# Tuning a nanobody against a Mucilaginibacter protease

The target was a putative aspartyl protease from Mucilaginibacter, or possibly one domain of it. The binding site was a surface of β-strands flanked by loops and short helices, and the binder was a 118-residue nanobody. All structures and shifts in binding described here came from computation, not experiment.

Target sequence: MSYNLKVLTNGLVICEISVVNPGTGKTATCNALIDTGAEITLLCPSVFDELEFNDNQLAEGGTSSLDGDGKSKVAIVDMKLPSTNWTSFRTLVYRKDISKRVEYDAIIGVNILRNYQFVYHGAKKTAWLDEV

Starting nanobody: QVQLVESGGGLVQAGGSLRLSCAASGSISGIDGTGWYRQAPGKQRDFLAVIDALGNTYYADSVKGRFTISRDNAKNTAYLQMNSLKVEDTAVYYCAAIVVGRPGLEYWGQGTQVTVSS

Backbone model:
């Protein structure tokens, strides 16, 4: 199964994602950067906060890899790519500031990507994820 | 698929300590994080702590400073050290493994009862 991704003119690879608070069903949709240089999956504060997590769904901490800013919040979400036939999957997401402008408000890291074959054909402006 | 087995629950007096273990077996590649939850009768399941694939730890405010999550990767086992236990910590404690993949799943252990008496 192949899951087509969008390659922007500047070469960045993005996809639309849907993120769901599993306790309430509250949903947020945004674009995510496919980033093989990121070890974890991030949501910008506006998207994370739109999910309206209760205190019983949140944890804080995590200093060594995230610069120890003390504002690192983590939650578990259901995530899917609405423009594909991906089934939803459950993952950890981290609340973290990302680039202020732009084509994306989330980053999909290798914690997700390592489970797929990621193909990037920059000259053709095509990219996709395959089941291995 | 992943199998999780919790152990270490039991009866303890308030102020006491317990250490819970969560042993993982089966297809353990792709575990993105291991967490602990608890549920008291008639209440929502509470997220308590998680250790991610990088080894970073995160805690709910209700247990921060009292509970410590850790992991031994060689044994595929996560631990929850619970100190300064209170009667309100009485609950069934569950470990969970977050497995990202196709299909991505969250696996749960059977739960272990922790009862804190005054």
């Amino acid at each position: 199964m192949s899951y087509n991704l969008k390659v922007l003119t500047n070469g960045l690879v993005i996809c639309e994602i849907s993120v769901v608070n599993p306790g309430t069903g509250k949903t947020a949709t945004c674009n995510a950067l496919i980033d093989t240089g990121a070890e974890i999956t991030l949501l910008c504060p506006s998207v994370f906060d739109e999910l309206e997590f209760n205190d019983n769904q949140l944890a804080e901490g995590g200093t060594s890899s995230l610069d120890g800013d003390g504002k690192s919040k983590v939650a578990i979400v259901d995530m899917k790519l609405p423009s594909t036939n991906w089934t939803s999957f459950r993952t950890l997401v981290y609340r973290k500031d990302i680039s202020k402008r732009v084509e994306y408000d989330a980053i999909i890291g290798v914690n997700i990507l390592r489970n797929y074959q990621f193909v990037y054909h920059g000259a053709k402006k095509t990219a996709w994820l395959d089941e291995v | 698929q992943v199998q999780l087995v919790e152990s270490g629950g039991g009866l303890v007096q308030a102020g006491g300590s317990l250490r819970l273990s969560c042993a993982a077996s089966g297809s353990i590649s792709g575990i993105d994080g291991t967490g602990w939850y608890r549920q008291a009768p008639g209440k929502q399941r509470d997220f308590l702590a998680v250790i991610d694939a990088l080894g970073n730890t995160y805690y709910a405010d209700s247990v921060k400073g009292r509970f410590t999550i850790s992991r031994d990767n060689a044994k595929n086992t996560a631990y929850l050290q619970m100190n300064s236990l209170k009667v309100e910590d009485t609950a069934v404690y569950y470990c969970a493994a977050i497995v990202v993949g196709r299909p991505g799943l969250e696996y749960w252990g059977q739960g272990t009862q922790v009862t804190v008496s005054s």

Residues are numbered sequentially along each chain, not by an antibody scheme. In the starting model, the nanobody's CDR1 met target N111 and R114, CDR2 lay along target A59 to G62 and over Y94, and CDR3 covered target F89 to T91. Framework residues met target N56 to E60. Each variant carried mutations in the nanobody and was compared with the baseline, the best design up to that point.

## D52H, T57L and Y59E

These three CDR2 mutations were predicted to diminish binding. Nanobody D52 had hydrogen-bonded to target Y94, while T57 and Y59 paired backbone to backbone with target G62 and E60. The variant could not be placed reliably, but a glutamate at 59 may have been repelled by target E60.

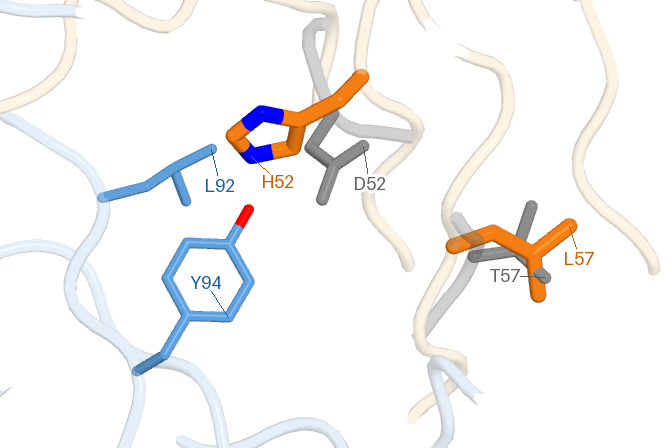
D52H and T57L near target L92 and Y94, overlaid on the baseline pose, with old side chains gray, new ones orange and target residues blue. The close-ups each come from a single predicted structure, whose polar contacts are dashed; only those that persist from model to model count as bonds in the text.

## Y58I, Y59W and R102K

The calculation disfavored this combination. In CDR2, Y58 had spread its ring across target A59 to G62, S72, V74 and Y94, and in CDR3, R102 had formed a salt bridge with target E131. No dependable complex emerged. Lysine preserved the charge, but branched isoleucine may have been a poor substitute for a flat ring.

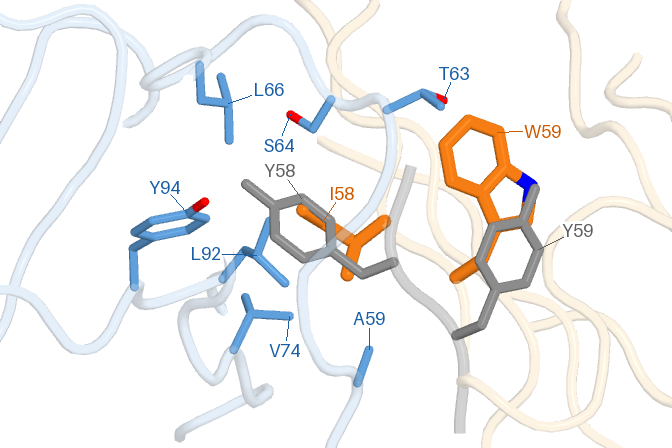
Y58I and Y59W with target A59, T63, V74, L92 and Y94.

## N56L, Y58M and I98L

Predicted binding fell with this trio, and its placement was uncertain. Nanobody N56 had only grazed target S64, whereas I98, in CDR3, had rested on target I76 and T91. Methionine, though hydrophobic and flexible, lacked the broad face of Y58, which could have contributed.

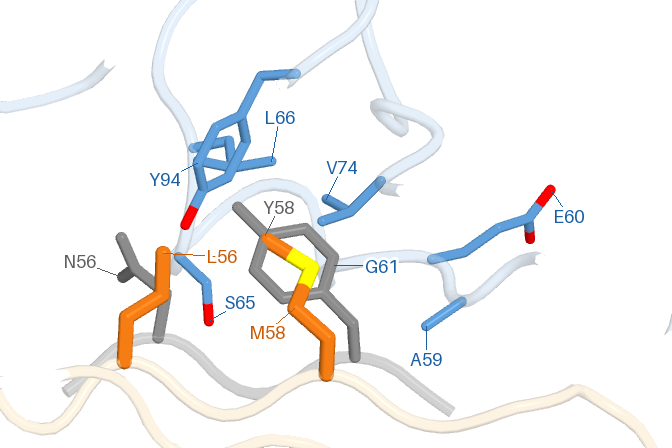
Y58M and N56L with target A59 to G61, V74 and Y94.

## D32Y, L54D and Y59T

This variant was strongly disfavored by the calculation and had no trustworthy pose. D32, in CDR1, had hydrogen-bonded to target N111, and L54, in CDR2, had leaned on target E39 and I40. An aspartate at 54 may have replaced that hydrophobic contact with repulsion from E39.

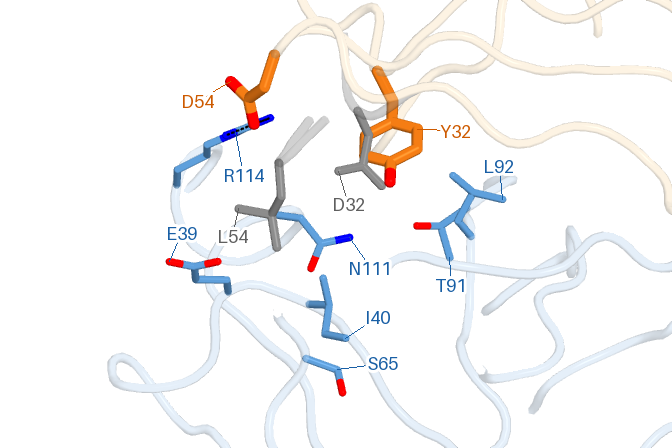
D32Y and L54D with target E39, I40, N111 and R114.

## D32K and G104L

The pair was predicted to diminish binding sharply. G104, in CDR3, had only skimmed target S88 to R90, and D32 had sat near target R114. With no settled pose, one can only infer that lysine brought an unwelcome positive charge toward that arginine.

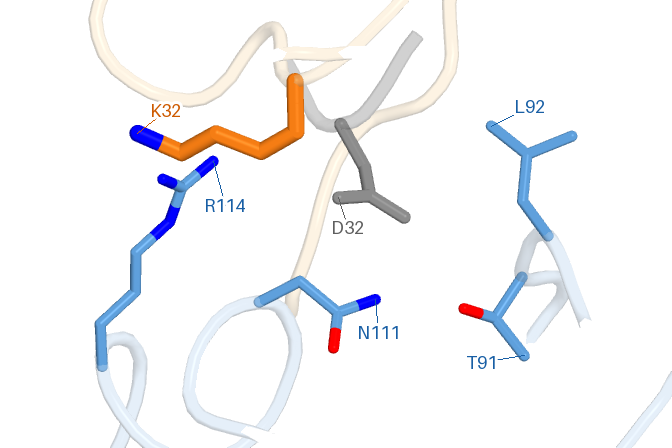
D32K overlaid on the baseline pose, near target T91, L92, N111 and R114.

## V50A and G104V

Predicted binding was essentially unchanged. In CDR2, the smaller A50 still reached target L92, while V104 made no lasting contact. Nanobody D32 traded its contacts with target N111 for a salt bridge to R114, among other shifts that apparently balanced out. The starting design remained the baseline.

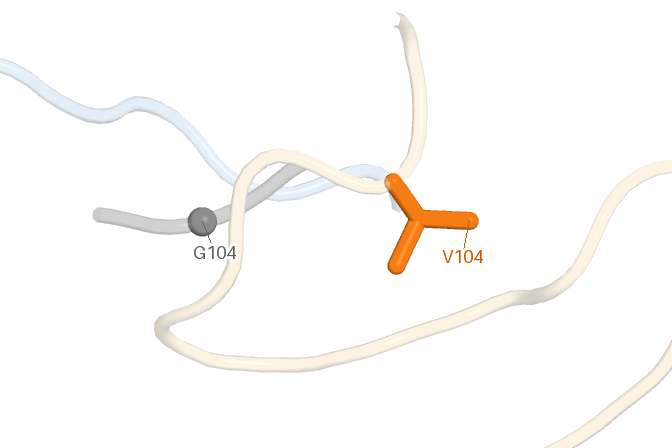
G104V, with the old binder overlaid on the new pose and no target residue close enough to draw.

## N56S, Y58E and Y59K

The calculation weighed heavily against these CDR2 mutations and left the binding position unresolved. Glutamate at 58 replaced the ring that had covered target V74 and Y94. Putting a charge on that partly nonpolar surface, near target E60, was plausibly costly.

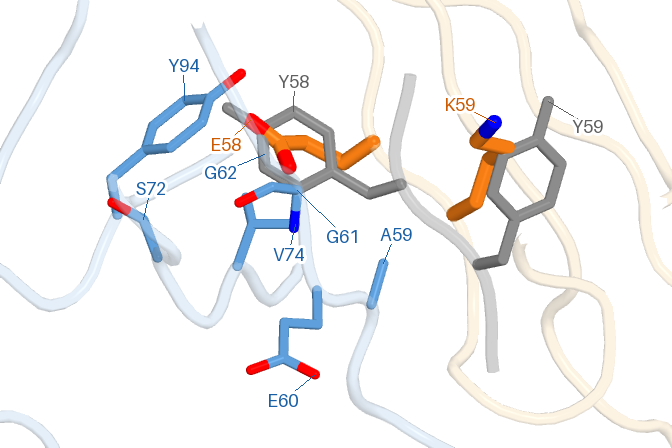
Y58E and Y59K with target A59 to G62, V74 and Y94.

## L54S, Y58D and G101S

A large drop in binding was predicted, with no well-defined complex. G101, in CDR3, had only brushed target F89 and Y116. The other two mutations swapped interface side chains for small polar ones, probably giving up packing on target I40, V74 and Y94.

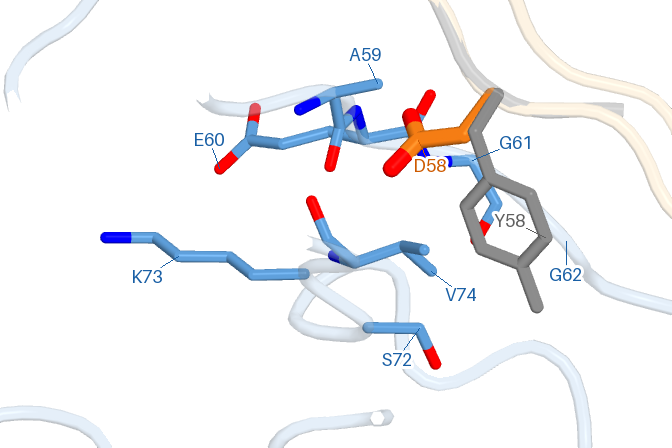
Y58D overlaid on the baseline pose, near target A59 to G62 and S72 to V74.

## D32G and N56V

This pair was disfavored by the calculation. Glycine removed the side chain that had met target N111, and valine replaced an asparagine with little target contact. The model was too uncertain to show which mattered.

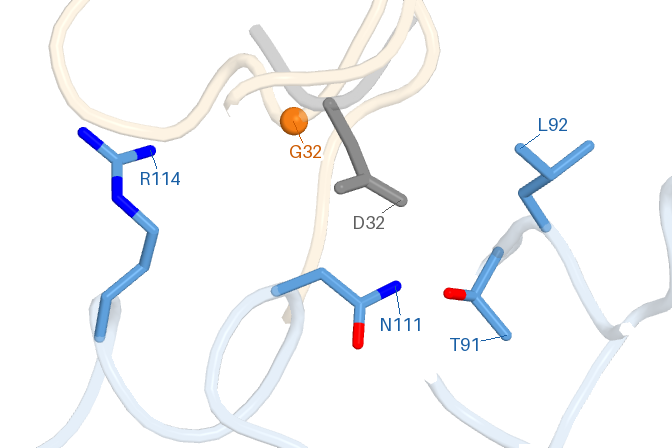
D32G with target T91, L92, N111 and R114.

## Y58F and R102P

These mutations were predicted to boost binding greatly. Nanobody F58 kept the ring on target A59 to G61, V74 and Y94, exchanging contacts with G62 and S72 for T63. P102 gave up arginine's hydrogen bond to target Y3 and salt bridge with E131, and instead packed against W86 and E131.

Phenylalanine may have suited the patch by offering a ring with no hydroxyl to bury, and proline may have stiffened CDR3 while adding a nonpolar contact. Neither was tested alone, and both entered the new baseline.

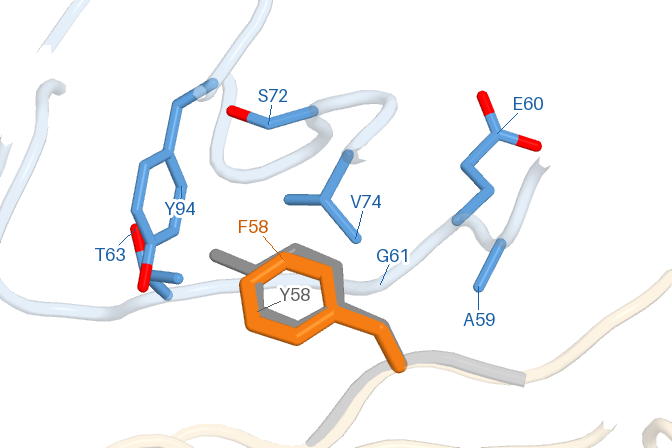
Y58F with target A59 to G61, T63, S72, V74 and Y94.

## D52M, T57L and P102L

The calculation strongly disfavored this set. Nanobody M52 lost the hydrogen bond to target Y94 and lay against L92 instead. Position 57 stayed peripheral, and L102 kept target W86 but not E131. Extra hydrophobic bulk apparently could not make up for a specific polar contact and proline's rigidity.

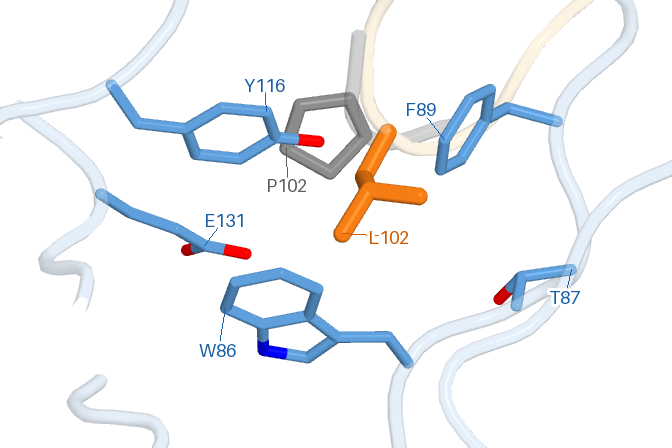
P102L with target W86, F89, Y116 and E131.

## S29Y, V99W and G104W

Adding these three aromatics was predicted to diminish binding. Y29, in CDR1, gained a hydrogen bond to the backbone of target R114, and W104 packed on target S88 and F89. W99, in CDR3, hardly reached target R90, like the valine before it. The contacts did not explain the loss.

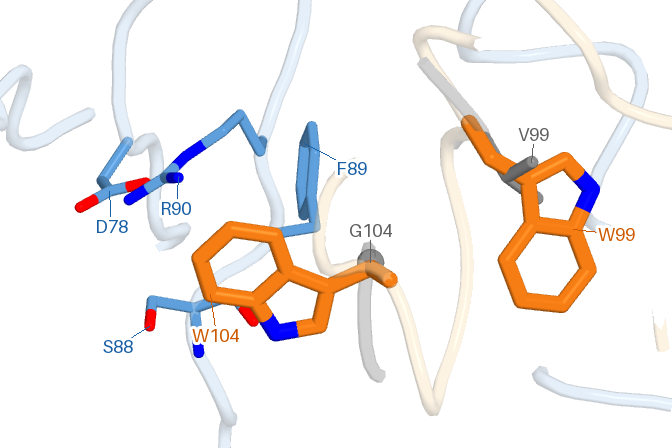
G104W and V99W with target D78 and S88 to R90.

## D32R, N56I and T57Y

Binding was predicted to fall steeply, and no reliable pose was found. In this baseline, nanobody N56 had packed on target T63, and D32 had still bonded to target N111. As with lysine, a positive charge at 32 may have been repelled by target R114.

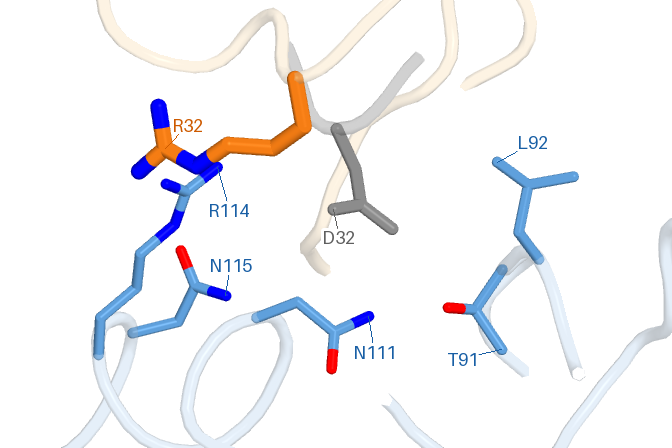
D32R overlaid on the baseline pose, near target T91, N111, R114 and N115.

## D32L and L54N

The calculation disfavored these two mutations. Nanobody L32 packed on target T91 and N111 but could not keep aspartate's hydrogen bond. N54 only grazed target E39, where leucine had packed. Each position thus lost an interaction, and either could have mattered.

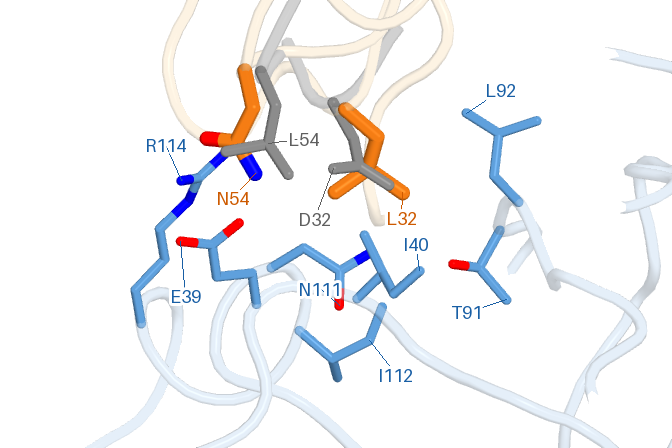
D32L and L54N with target E39, I40, T91, N111 and R114.

## P102D and E106L

This CDR3 pair was predicted to diminish binding. Nanobody D102 scarcely met target W86 and no longer packed on E131, whose charge may have repelled it. L106 lost glutamate's salt bridge with target R90 and offered little packing in return.

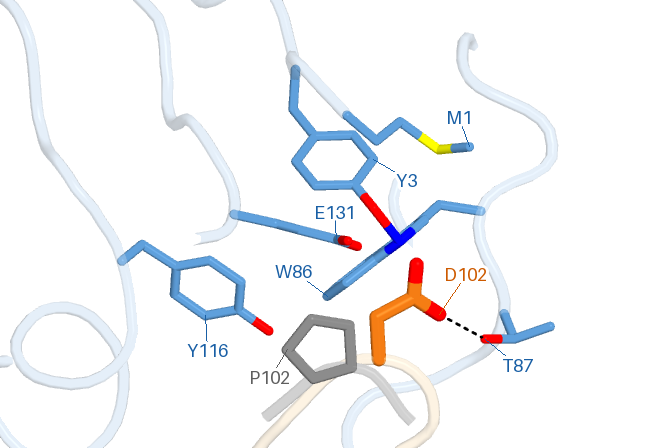
P102D with target Y3, W86, Y116 and E131.

## F58H and P102E

The calculation disfavored this variant by a wide margin. Nanobody H58 gained a hydrogen bond to target Y94 but lost contact with A59, E60 and T63. E102 left target W86 and E131, only brushing S88 and F89. Both positions seemed to prefer broader nonpolar packing to polar or charged groups.

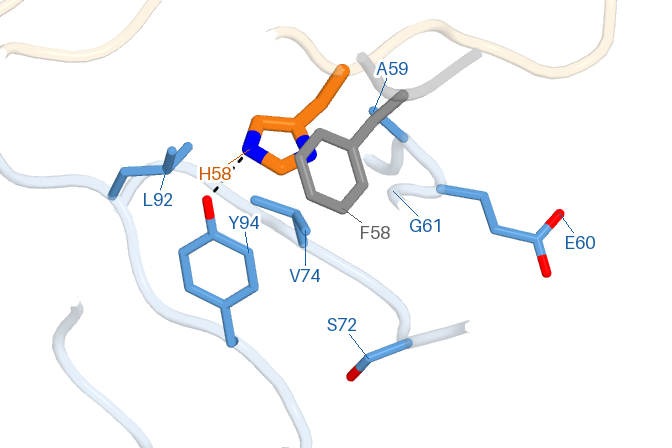
F58H with target A59 to G61, V74, L92 and Y94.

## V100S, L105E and E106L

These CDR3 mutations were favored by the calculation. Nanobody V100 had packed on target F89, T91 and I112, whereas S100 hydrogen-bonded to T91 and N111 and kept the backbone bond to N115. Position 105 had no stable contact before or after, and L106 again gave up the salt bridge with target R90. Elsewhere, nanobody G104 paired with the backbone of R90, D32 formed a salt bridge with target R114, and framework D46 hydrogen-bonded to target N56.

A small hydroxyl plausibly suited the polar spot between T91 and N111, though no variant isolated it. All three mutations joined the baseline.

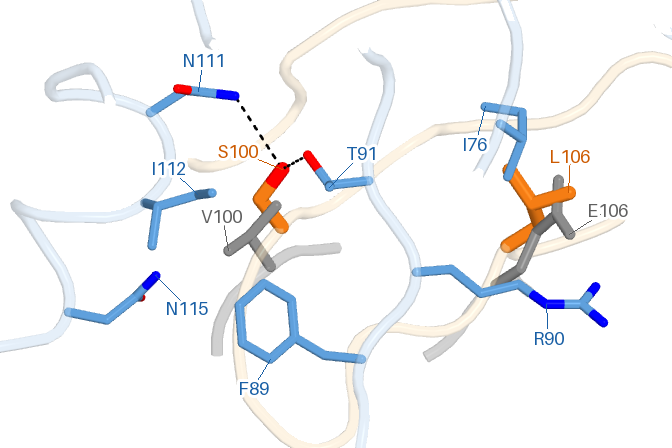
V100S and E106L with target I76, F89 to T91, N111, I112 and N115.

## D32E, Y59F and G101L

The calculation showed no clear preference, so the baseline stayed. Nanobody E32 exchanged the salt bridge with target R114 for hydrogen bonds to T91 and N111. F59 kept the backbone bond to target E60, which needs no side-chain hydroxyl. L101 added packing on target N115 without a net predicted benefit.

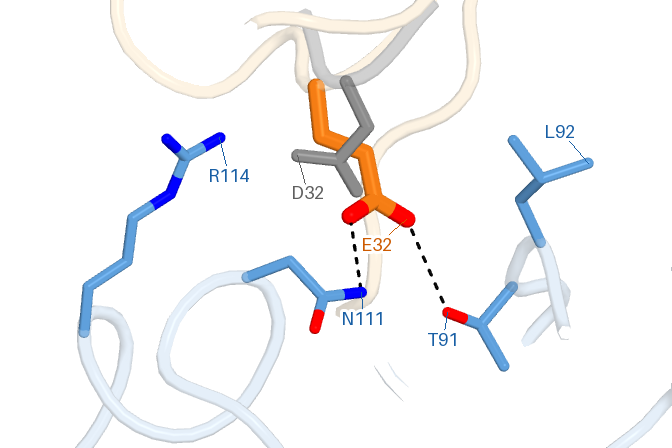
D32E with target T91, L92, N111 and R114.

## The resulting design

The best design carried Y58F, V100S, R102P, L105E and E106L. It was predicted to bind far better than the starting nanobody, with a confidently modelled interface.

Final nanobody: QVQLVESGGGLVQAGGSLRLSCAASGSISGIDGTGWYRQAPGKQRDFLAVIDALGNTFYADSVKGRFTISRDNAKNTAYLQMNSLKVEDTAVYYCAAIVSGPPGELYWGQGTQVTVSS

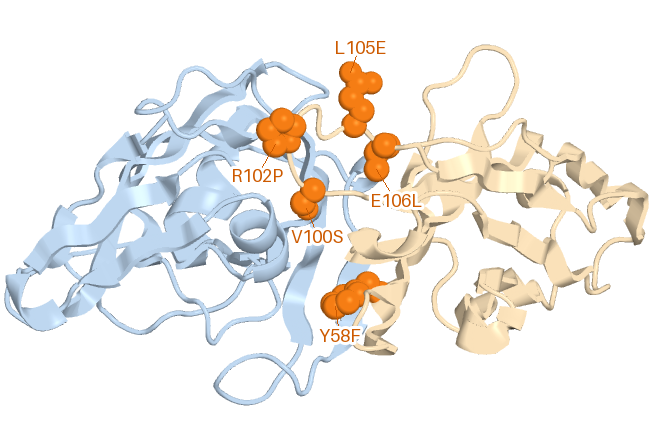
The final complex, with the target pale blue, the nanobody pale orange and side chains that differ from the start as orange spheres.

## What this target wants from a binder

Because mutations came in groups, these preferences are inferences. The predictions favored a nonpolar aromatic ring at nanobody position 58, covering target A59 to G61, V74 and Y94. Variants with aliphatic, acidic or histidine side chains there all lost ground. Nearby, the favored designs retained D52 bonded to target Y94, L54 against target E39, and the nanobody's own N56. Backbone bonds from nanobody F47 and Y59 to target N56 and E60, with a salt bridge from K64 to E60, held that edge of the site.

In CDR3, the predictions favored a small hydrogen-bonding side chain at 100, between target T91 and N111, and proline at 102 against target W86. I98 supplied hydrophobic packing on target I76 and L92, and G104 paired with the backbone of R90, while the salt bridge from position 106 appeared dispensable. Position 32 fared best as an acid near target N111 and R114.

The calculations argued against positive charge at 32, negative charge at 54, 58 or 102, and bulky side chains that merely add contacts at the rim.